Engineer: The target is a C-type lysozyme inhibitor domain-containing protein from Nitratireductor arenosus.

Target sequence: MADGSGADAGRASAPRGKATYRCDDGARMAVENRGASVIVTVDDSAPIILPASPADSRIRYGAPPYALLLDRNEALLMKSGAAPNTCRR

Starting minibinder: PSLLEILQEAGDQAGELALRELREQGYTRYRQIFAEILSAEGSIVKGVAVAFDLNGRMVLRKQFSVNVENLEDAPDLFADKLIEIIKAQ

This is the structural model for those sequences.
Amino acid sequence: MADGSGADAGRASAPRGKATYRCDDGARMAVENRGASVIVTVDDSAPIILPASPADSRIRYGAPPYALLLDRNEALLMKSGAAPNTCRR
Amino acid sequence: PSLLEILQEAGDQAGELALRELREQGYTRYRQIFAEILSAEGSIVKGVAVAFDLNGRMVLRKQFSVNVENLEDAPDLFADKLIEIIKAQ
């Protein structure tokens, strides 16, 4: 297998840069995809920085209590103890 | 490491195990499978099964509960649940 970034960066990987999602719970989520990390802002909350986990992933980002799974058009935002939140761009 | 961190590591192992087993059984349309652990109360562990197809699109997200009486069994129990969910699609 090529290095991990190549394997996880298949056709539907979320593009680098900024995107805004509308979430099923009514929130707006902004994601800045920097490749090795993402910056996530939900509504007017403070930004959260999540590293790729595992480090070579380009679809899973997380640091307890958060995890974010991305494809090109959808994101699944998870927080320990809360219901998962599907967000679409 | 916290209990949820231990369970998430078991979930990571379970995703890899489930994907391998499913491929051996001819279910080859998935690129990645994740078990994202949300909570543990007593022996009941709740999580989200997430699957990505060969194009990297998120095609499954389904919440689950698993009874984990012994932590050493968690990877196998989560993998069995993931396989069950995938086969029910």

Analyst: Every structure and binding effect here is a model's prediction, and none is an experimental measurement.

Engineer: The binder's E36, on its first strand, lies against the target's R60, L69 and M78 and forms a salt bridge with R60. Would E36→Y disrupt binding?

Analyst: Yes, predicted binding falls sharply. No reliable bound arrangement emerges, so I can't describe the tyrosine's contacts. Removing the negative charge that pairs with R60 is a plausible cause.

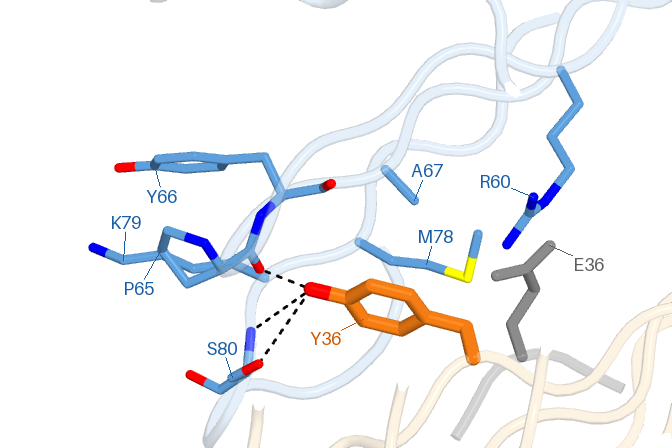
E36→Y near target R60, A67 and M78, with the old side chain gray, the new one orange and target residues blue. Here and below, any dashes link polar atoms that lie close in one sampled model; the text counts only contacts that most of the models share.

Engineer: Q8, on the binder's first helix, only grazes the target's R60. Does Q8→M strengthen binding?

Analyst: No, predicted binding stays about the same. Methionine reaches the target's P64 and P65, and binder D12 pairs with R60, but several strand contacts loosen. Those changes may cancel out. The starting design remains the running best.

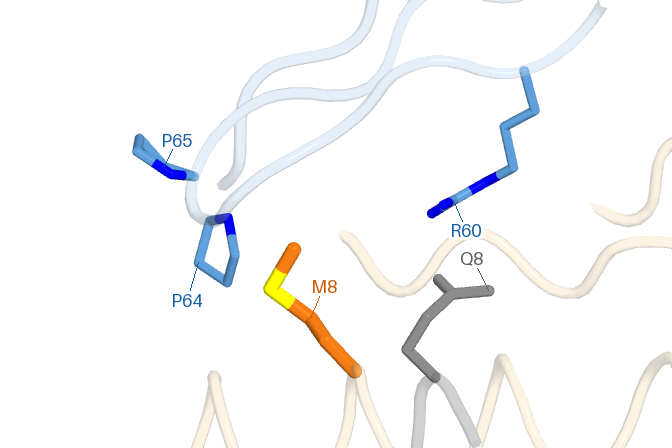
Q8→M with target R60, P64 and P65.

Engineer: R31, on the binder's first strand, hydrogen-bonds to the backbone of target A7. Does the R31→W variant hold on as well?

Analyst: No, it is predicted to hold far less well. Tryptophan settles against the target's R11 and I59, but the hydrogen bond goes, binder Q32 leaves I59, and E36 loses packing against R60 and L69. The bulky ring may push the strand out of position.

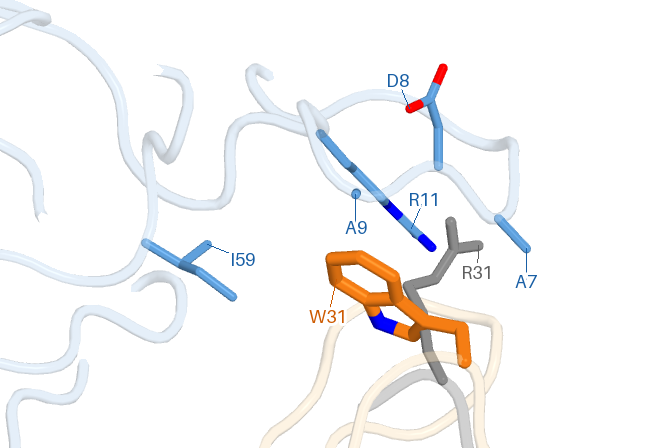
R31→W with target A7, R11 and I59.

Engineer: S39, further along that strand, has no lasting contact with the target. Would S39→G disrupt binding?

Analyst: No, it enhances predicted binding, and this variant becomes the running best. Glycine merely brushes the target's S80, but binder L4 now meets P64 and P65, and Q8 meets P64, while V48 and F52 give up some contacts. A smaller, more flexible residue may let the helix settle against those prolines.

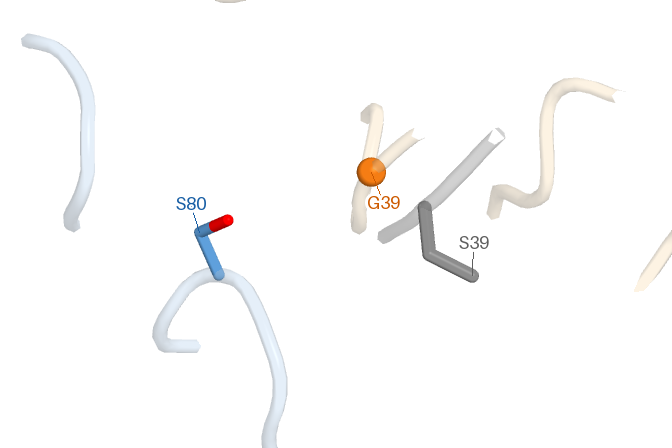
S39→G beside target S80.

Engineer: Building on that, the binder's F34 sits on the first strand against the target's I59, R60 and L69. Does F34→L strengthen binding?

Analyst: No, computed binding gets much weaker. Leucine keeps only L69, and binder Q32 also loses I59. Being hydrophobic seems insufficient here, since the broad ring spans a patch that leucine doesn't cover.

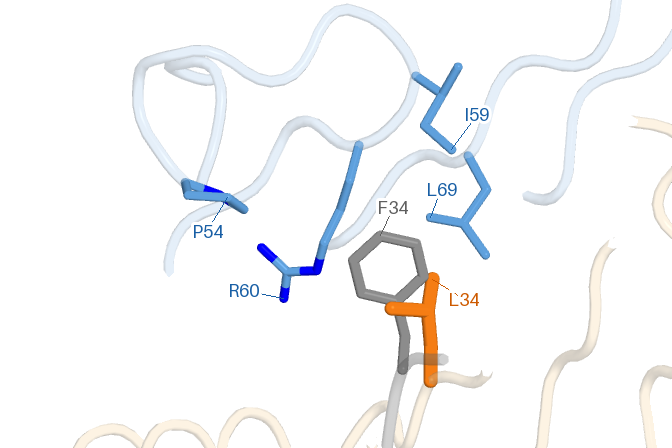
F34→L with target I59, R60 and L69.

Engineer: G56, on the binder's third strand, just skims the target's A12 and D71. Does the G56→E variant hold on as well?

Analyst: Yes, and even better in the prediction, so the running best now carries S39→G + G56→E. Glutamate rests against A12 without forming a salt bridge. A side chain may add some contact or steady the strand, which glycine leaves flexible.

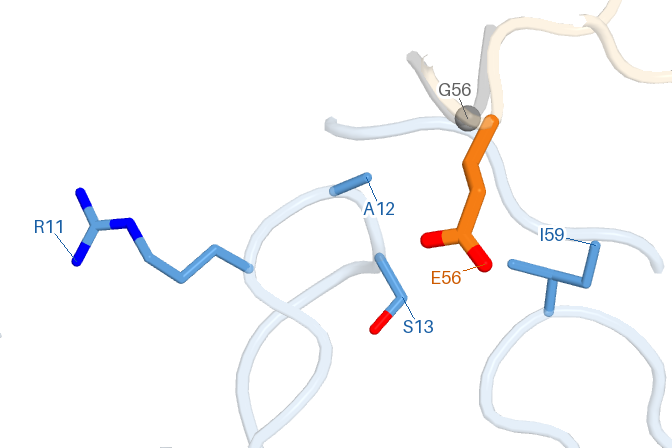
G56→E with target R11, A12 and S13.

Engineer: That new E56 touches the target's A12. Would E56→D disrupt binding?

Analyst: No, predicted binding looks undisturbed. The shorter aspartate loses A12 and only grazes the target's D71, which suggests that the A12 contact is dispensable. The running best keeps glutamate.

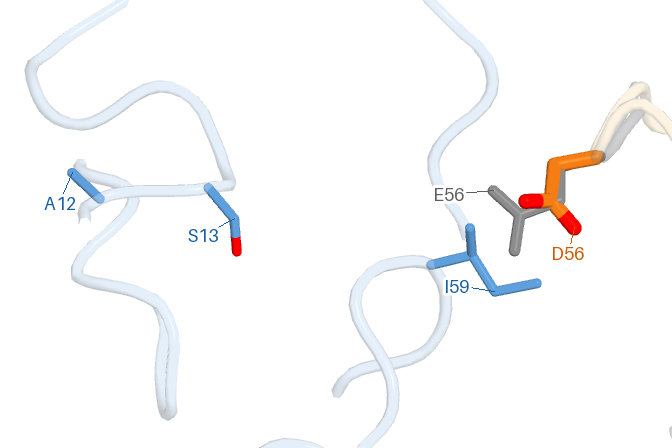
E56→D with target A12, S13 and I59.

Engineer: Back at the binder's F34, which covers the target's I59, R60 and L69, does F34→V strengthen binding?

Analyst: No, modelled binding drops steeply. Valine touches R60 and L69 but misses I59, and binder R57 and M58 lose packing against the target's R72 and D71. Valine generally suits strands, but it is probably too small to replace this ring.

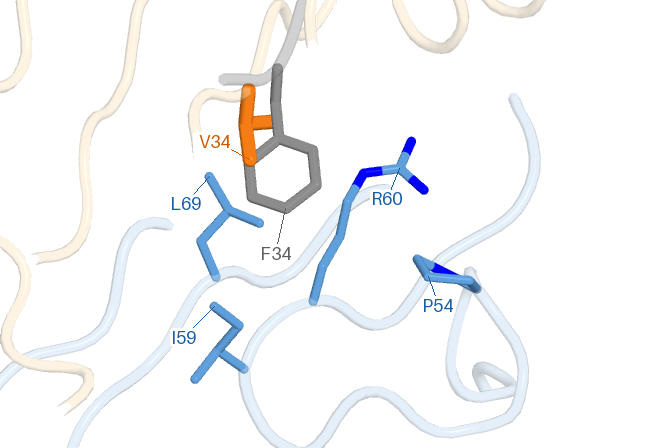
F34→V with target I59, R60 and L69.

Engineer: Starting again from binder E56 against target A12, does the E56→R variant hold on as well?

Analyst: No, it is expected to hold less well. Arginine forms a salt bridge with the target's D8 and a hydrogen bond to the A7 backbone, but it also sits near the positive R11. Binder D12 loses its salt bridge with R60 too. Repulsion and that loss may outweigh the new bonds.

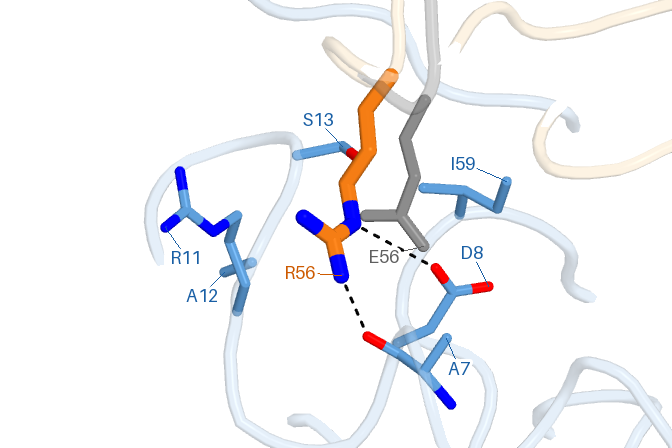
E56→R with target A7, D8 and R11.

Engineer: In the running best, E36 still pairs with the target's R60 and touches L69 and M78. Would E36→Y disrupt binding in this background?

Analyst: Yes, predicted binding is badly disrupted. This time there is a structure to read, with tyrosine against the target's A67 and M78 but away from R60 and L69. Binder F34 also loses I59. The ring apparently cannot make up for the missing charge pair.

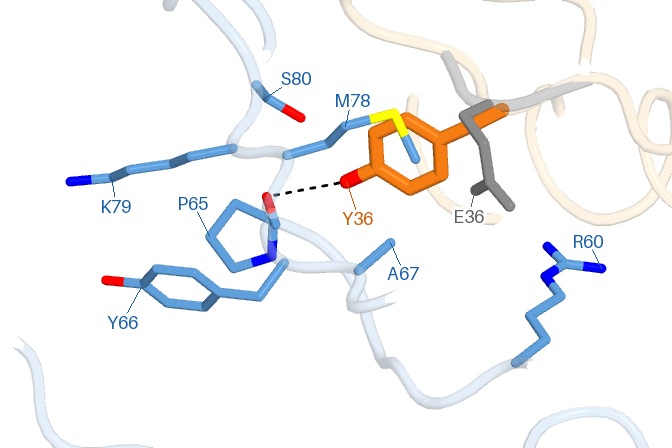
E36→Y with target R60, A67 and M78.

Engineer: Does E36→R, reversing the charge of that same partner of target R60, strengthen binding?

Analyst: No, it is predicted to be far weaker, and no dependable complex emerges. The likely reason is that an attraction to R60 becomes a repulsion between two arginines.

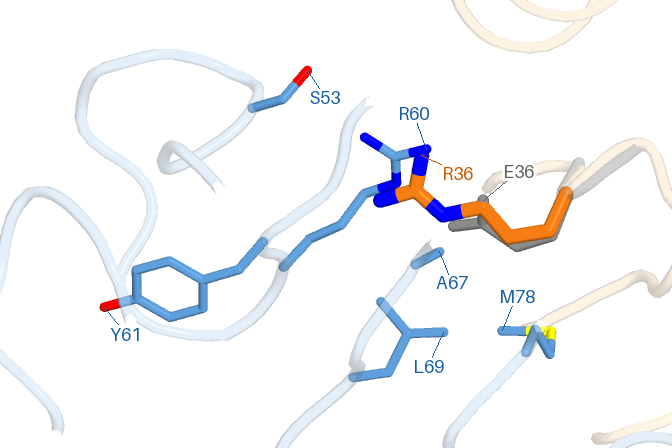
E36→R laid onto the earlier design's pose, with target R60, L69 and M78.

Engineer: The binder's Q8 now rests on the target's P64. Does a Q8→M variant of the running best hold on as well?

Analyst: No, it holds less well in the prediction. Methionine keeps P64, but binder L4 loses it, and E36 loses packing against R60 and L69. The swap that was neutral earlier may cost more now that the helix already fits against the prolines.

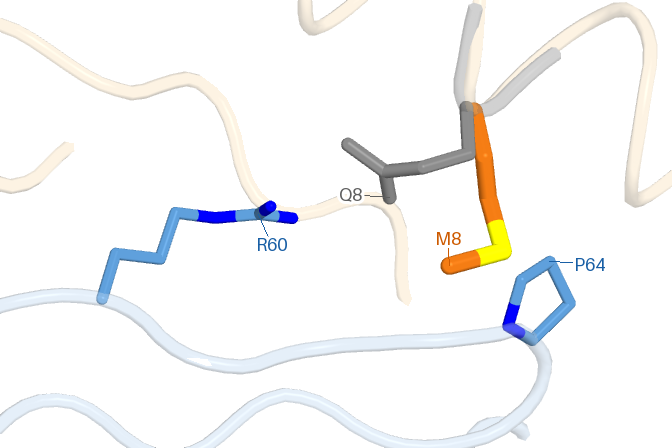
Q8→M with target R60 and P64.

Engineer: Would Q8→K, replacing that same glutamine on target P64, disrupt binding?

Analyst: Yes, modelled binding suffers heavily. Lysine hydrogen-bonds to the target's S80 and leaves P64, while binder L4 and E5 lose their proline contacts. One new bond seems a poor exchange for the helix's packing, and a positive charge near R60 may add to the cost.

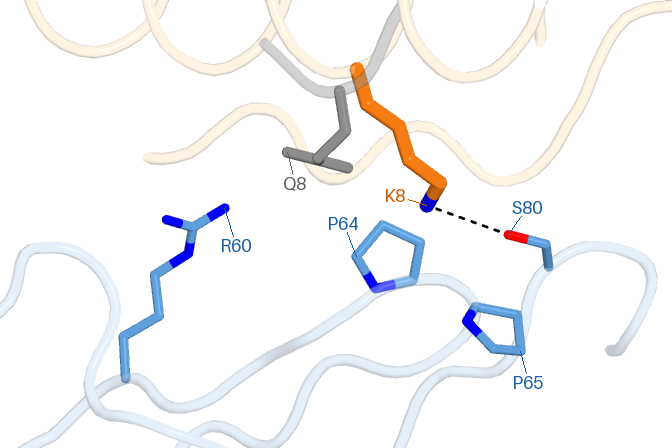
Q8→K with target R60, P64, P65 and S80.

Engineer: Besides pairing with the target's R60, binder E36 touches the hydrophobic L69 and M78. Does E36→L strengthen binding?

Analyst: No, predicted binding gets much weaker. Leucine keeps L69 and M78 but loses R60, and binder L38 loses a hydrogen bond involving S80. With tyrosine and arginine also faring poorly, the negative charge looks like the essential feature.

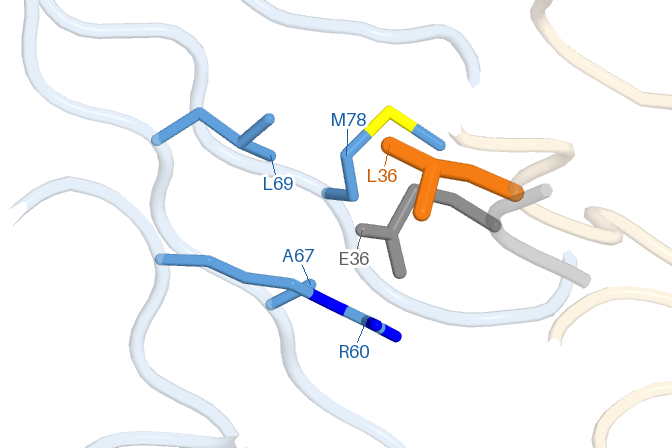
E36→L with target R60, L69 and M78.

Engineer: With binder E56 resting on target A12, does the E56→Y variant hold on as well?

Analyst: Yes, just as well by prediction, though the running best stays unchanged. Tyrosine trades A12 for the target's I59. Position 56 therefore seems to need neither a negative charge nor one particular contact.

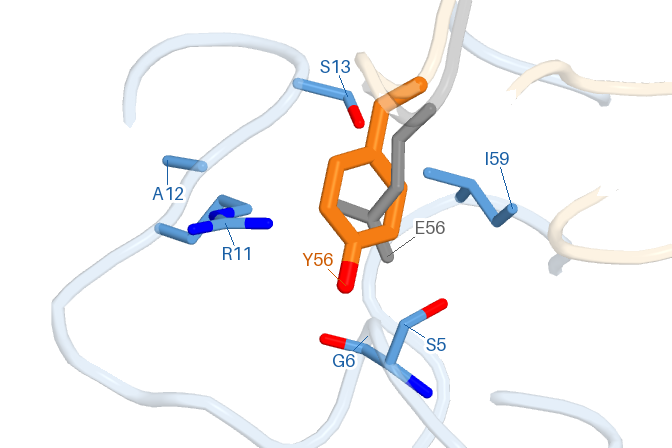
E56→Y with target A12, S13 and I59.

Engineer: Would F34→M, putting a flexible chain where the binder's ring meets target I59, R60 and L69, disrupt binding?

Analyst: Yes, the computed loss is large. Methionine holds only L69, and binder D12 loses its salt bridge with R60. All three replacements miss I59, which suggests that the ring's size and shape matter.

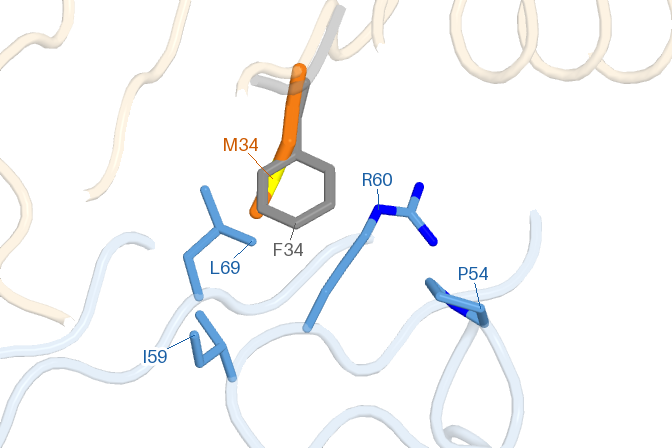
F34→M with target I59, R60 and L69.

Engineer: D12, on the binder's first helix, forms a salt bridge with the target's R60. Does D12→G strengthen binding?

Analyst: No, predicted binding gets weaker. Glycine makes no lasting contact, and binder L4 and Q8 leave the target's prolines, though Q8 finds S80. The bridge probably helps position the helix, and glycine may also loosen the helix itself.

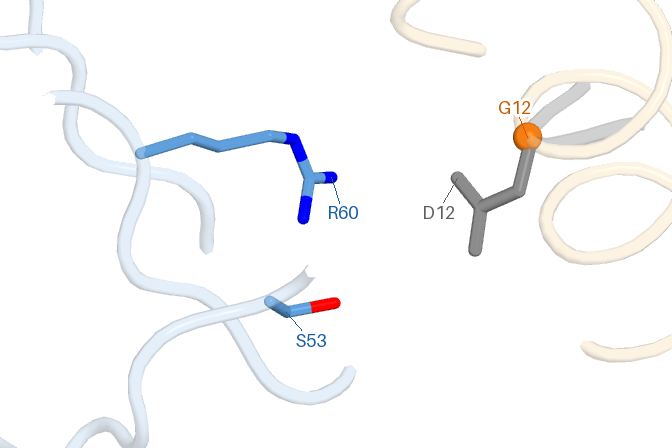
D12→G with target S53 and R60.

Engineer: Replacing that same partner of target R60, does the D12→W variant hold on as well?

Analyst: No, it is predicted to hold far less well. Tryptophan lies against the target's S53, P54 and R60, but the salt bridge is gone, binder E5 and Q8 lose P64, and L4 loses P65. Its bulk may displace the helix on top of removing the charge.

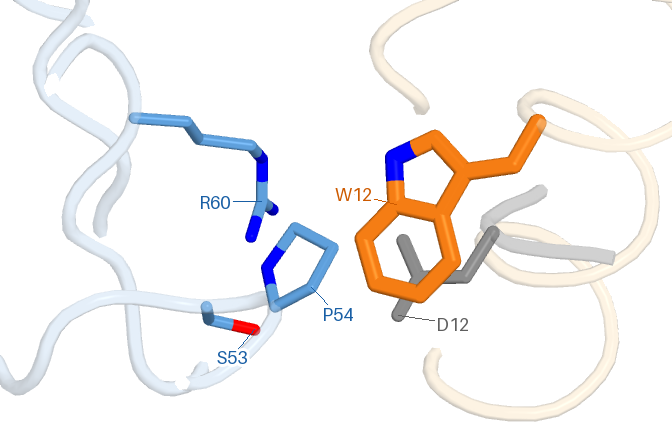
D12→W with target S53, P54 and R60.

Engineer: Which design comes out best overall?

Analyst: The one carrying S39→G + G56→E. It is predicted to bind far better than the start, with a confidently modelled interface.

Final sequence: PSLLEILQEAGDQAGELALRELREQGYTRYRQIFAEILGAEGSIVKGVAVAFDLNERMVLRKQFSVNVENLEDAPDLFADKLIEIIKAQ

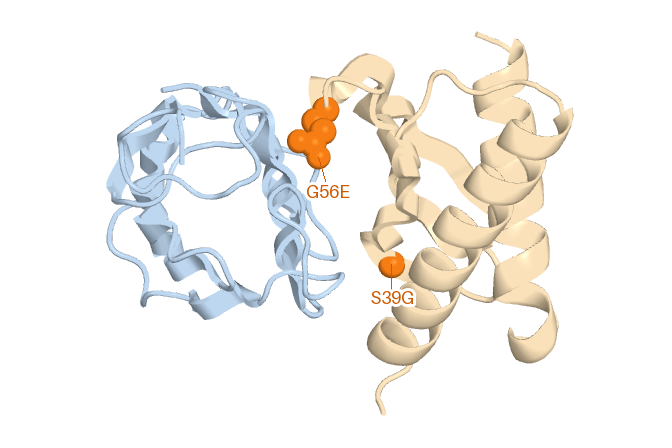
The final complex, with the target pale blue, the binder pale orange and the side chains that differ from the start as orange spheres.

Engineer: What does this target want from a binder?

Analyst: The predictions favor acidic side chains at binder positions 36 and 12, both paired with the target's R60, and phenylalanine at 34, spanning I59, R60 and L69. They favor keeping the helix residues L4, E5 and Q8 against the target's P64 and P65, with glycine preferred to serine at 39. Position 56 does comparably with glutamate, aspartate or tyrosine. Binder L38 and M58 add packing and backbone hydrogen bonds in the model, though no variant tests them.

They disfavor removing either acid, smaller or non-aromatic side chains at 34, tryptophan at 12 or 31, methionine at 8 once the helix is seated, and positive charge at 8, 36 or 56. A new contact tends not to improve predicted binding when it comes at the expense of the R60 salt bridges or the surrounding packing.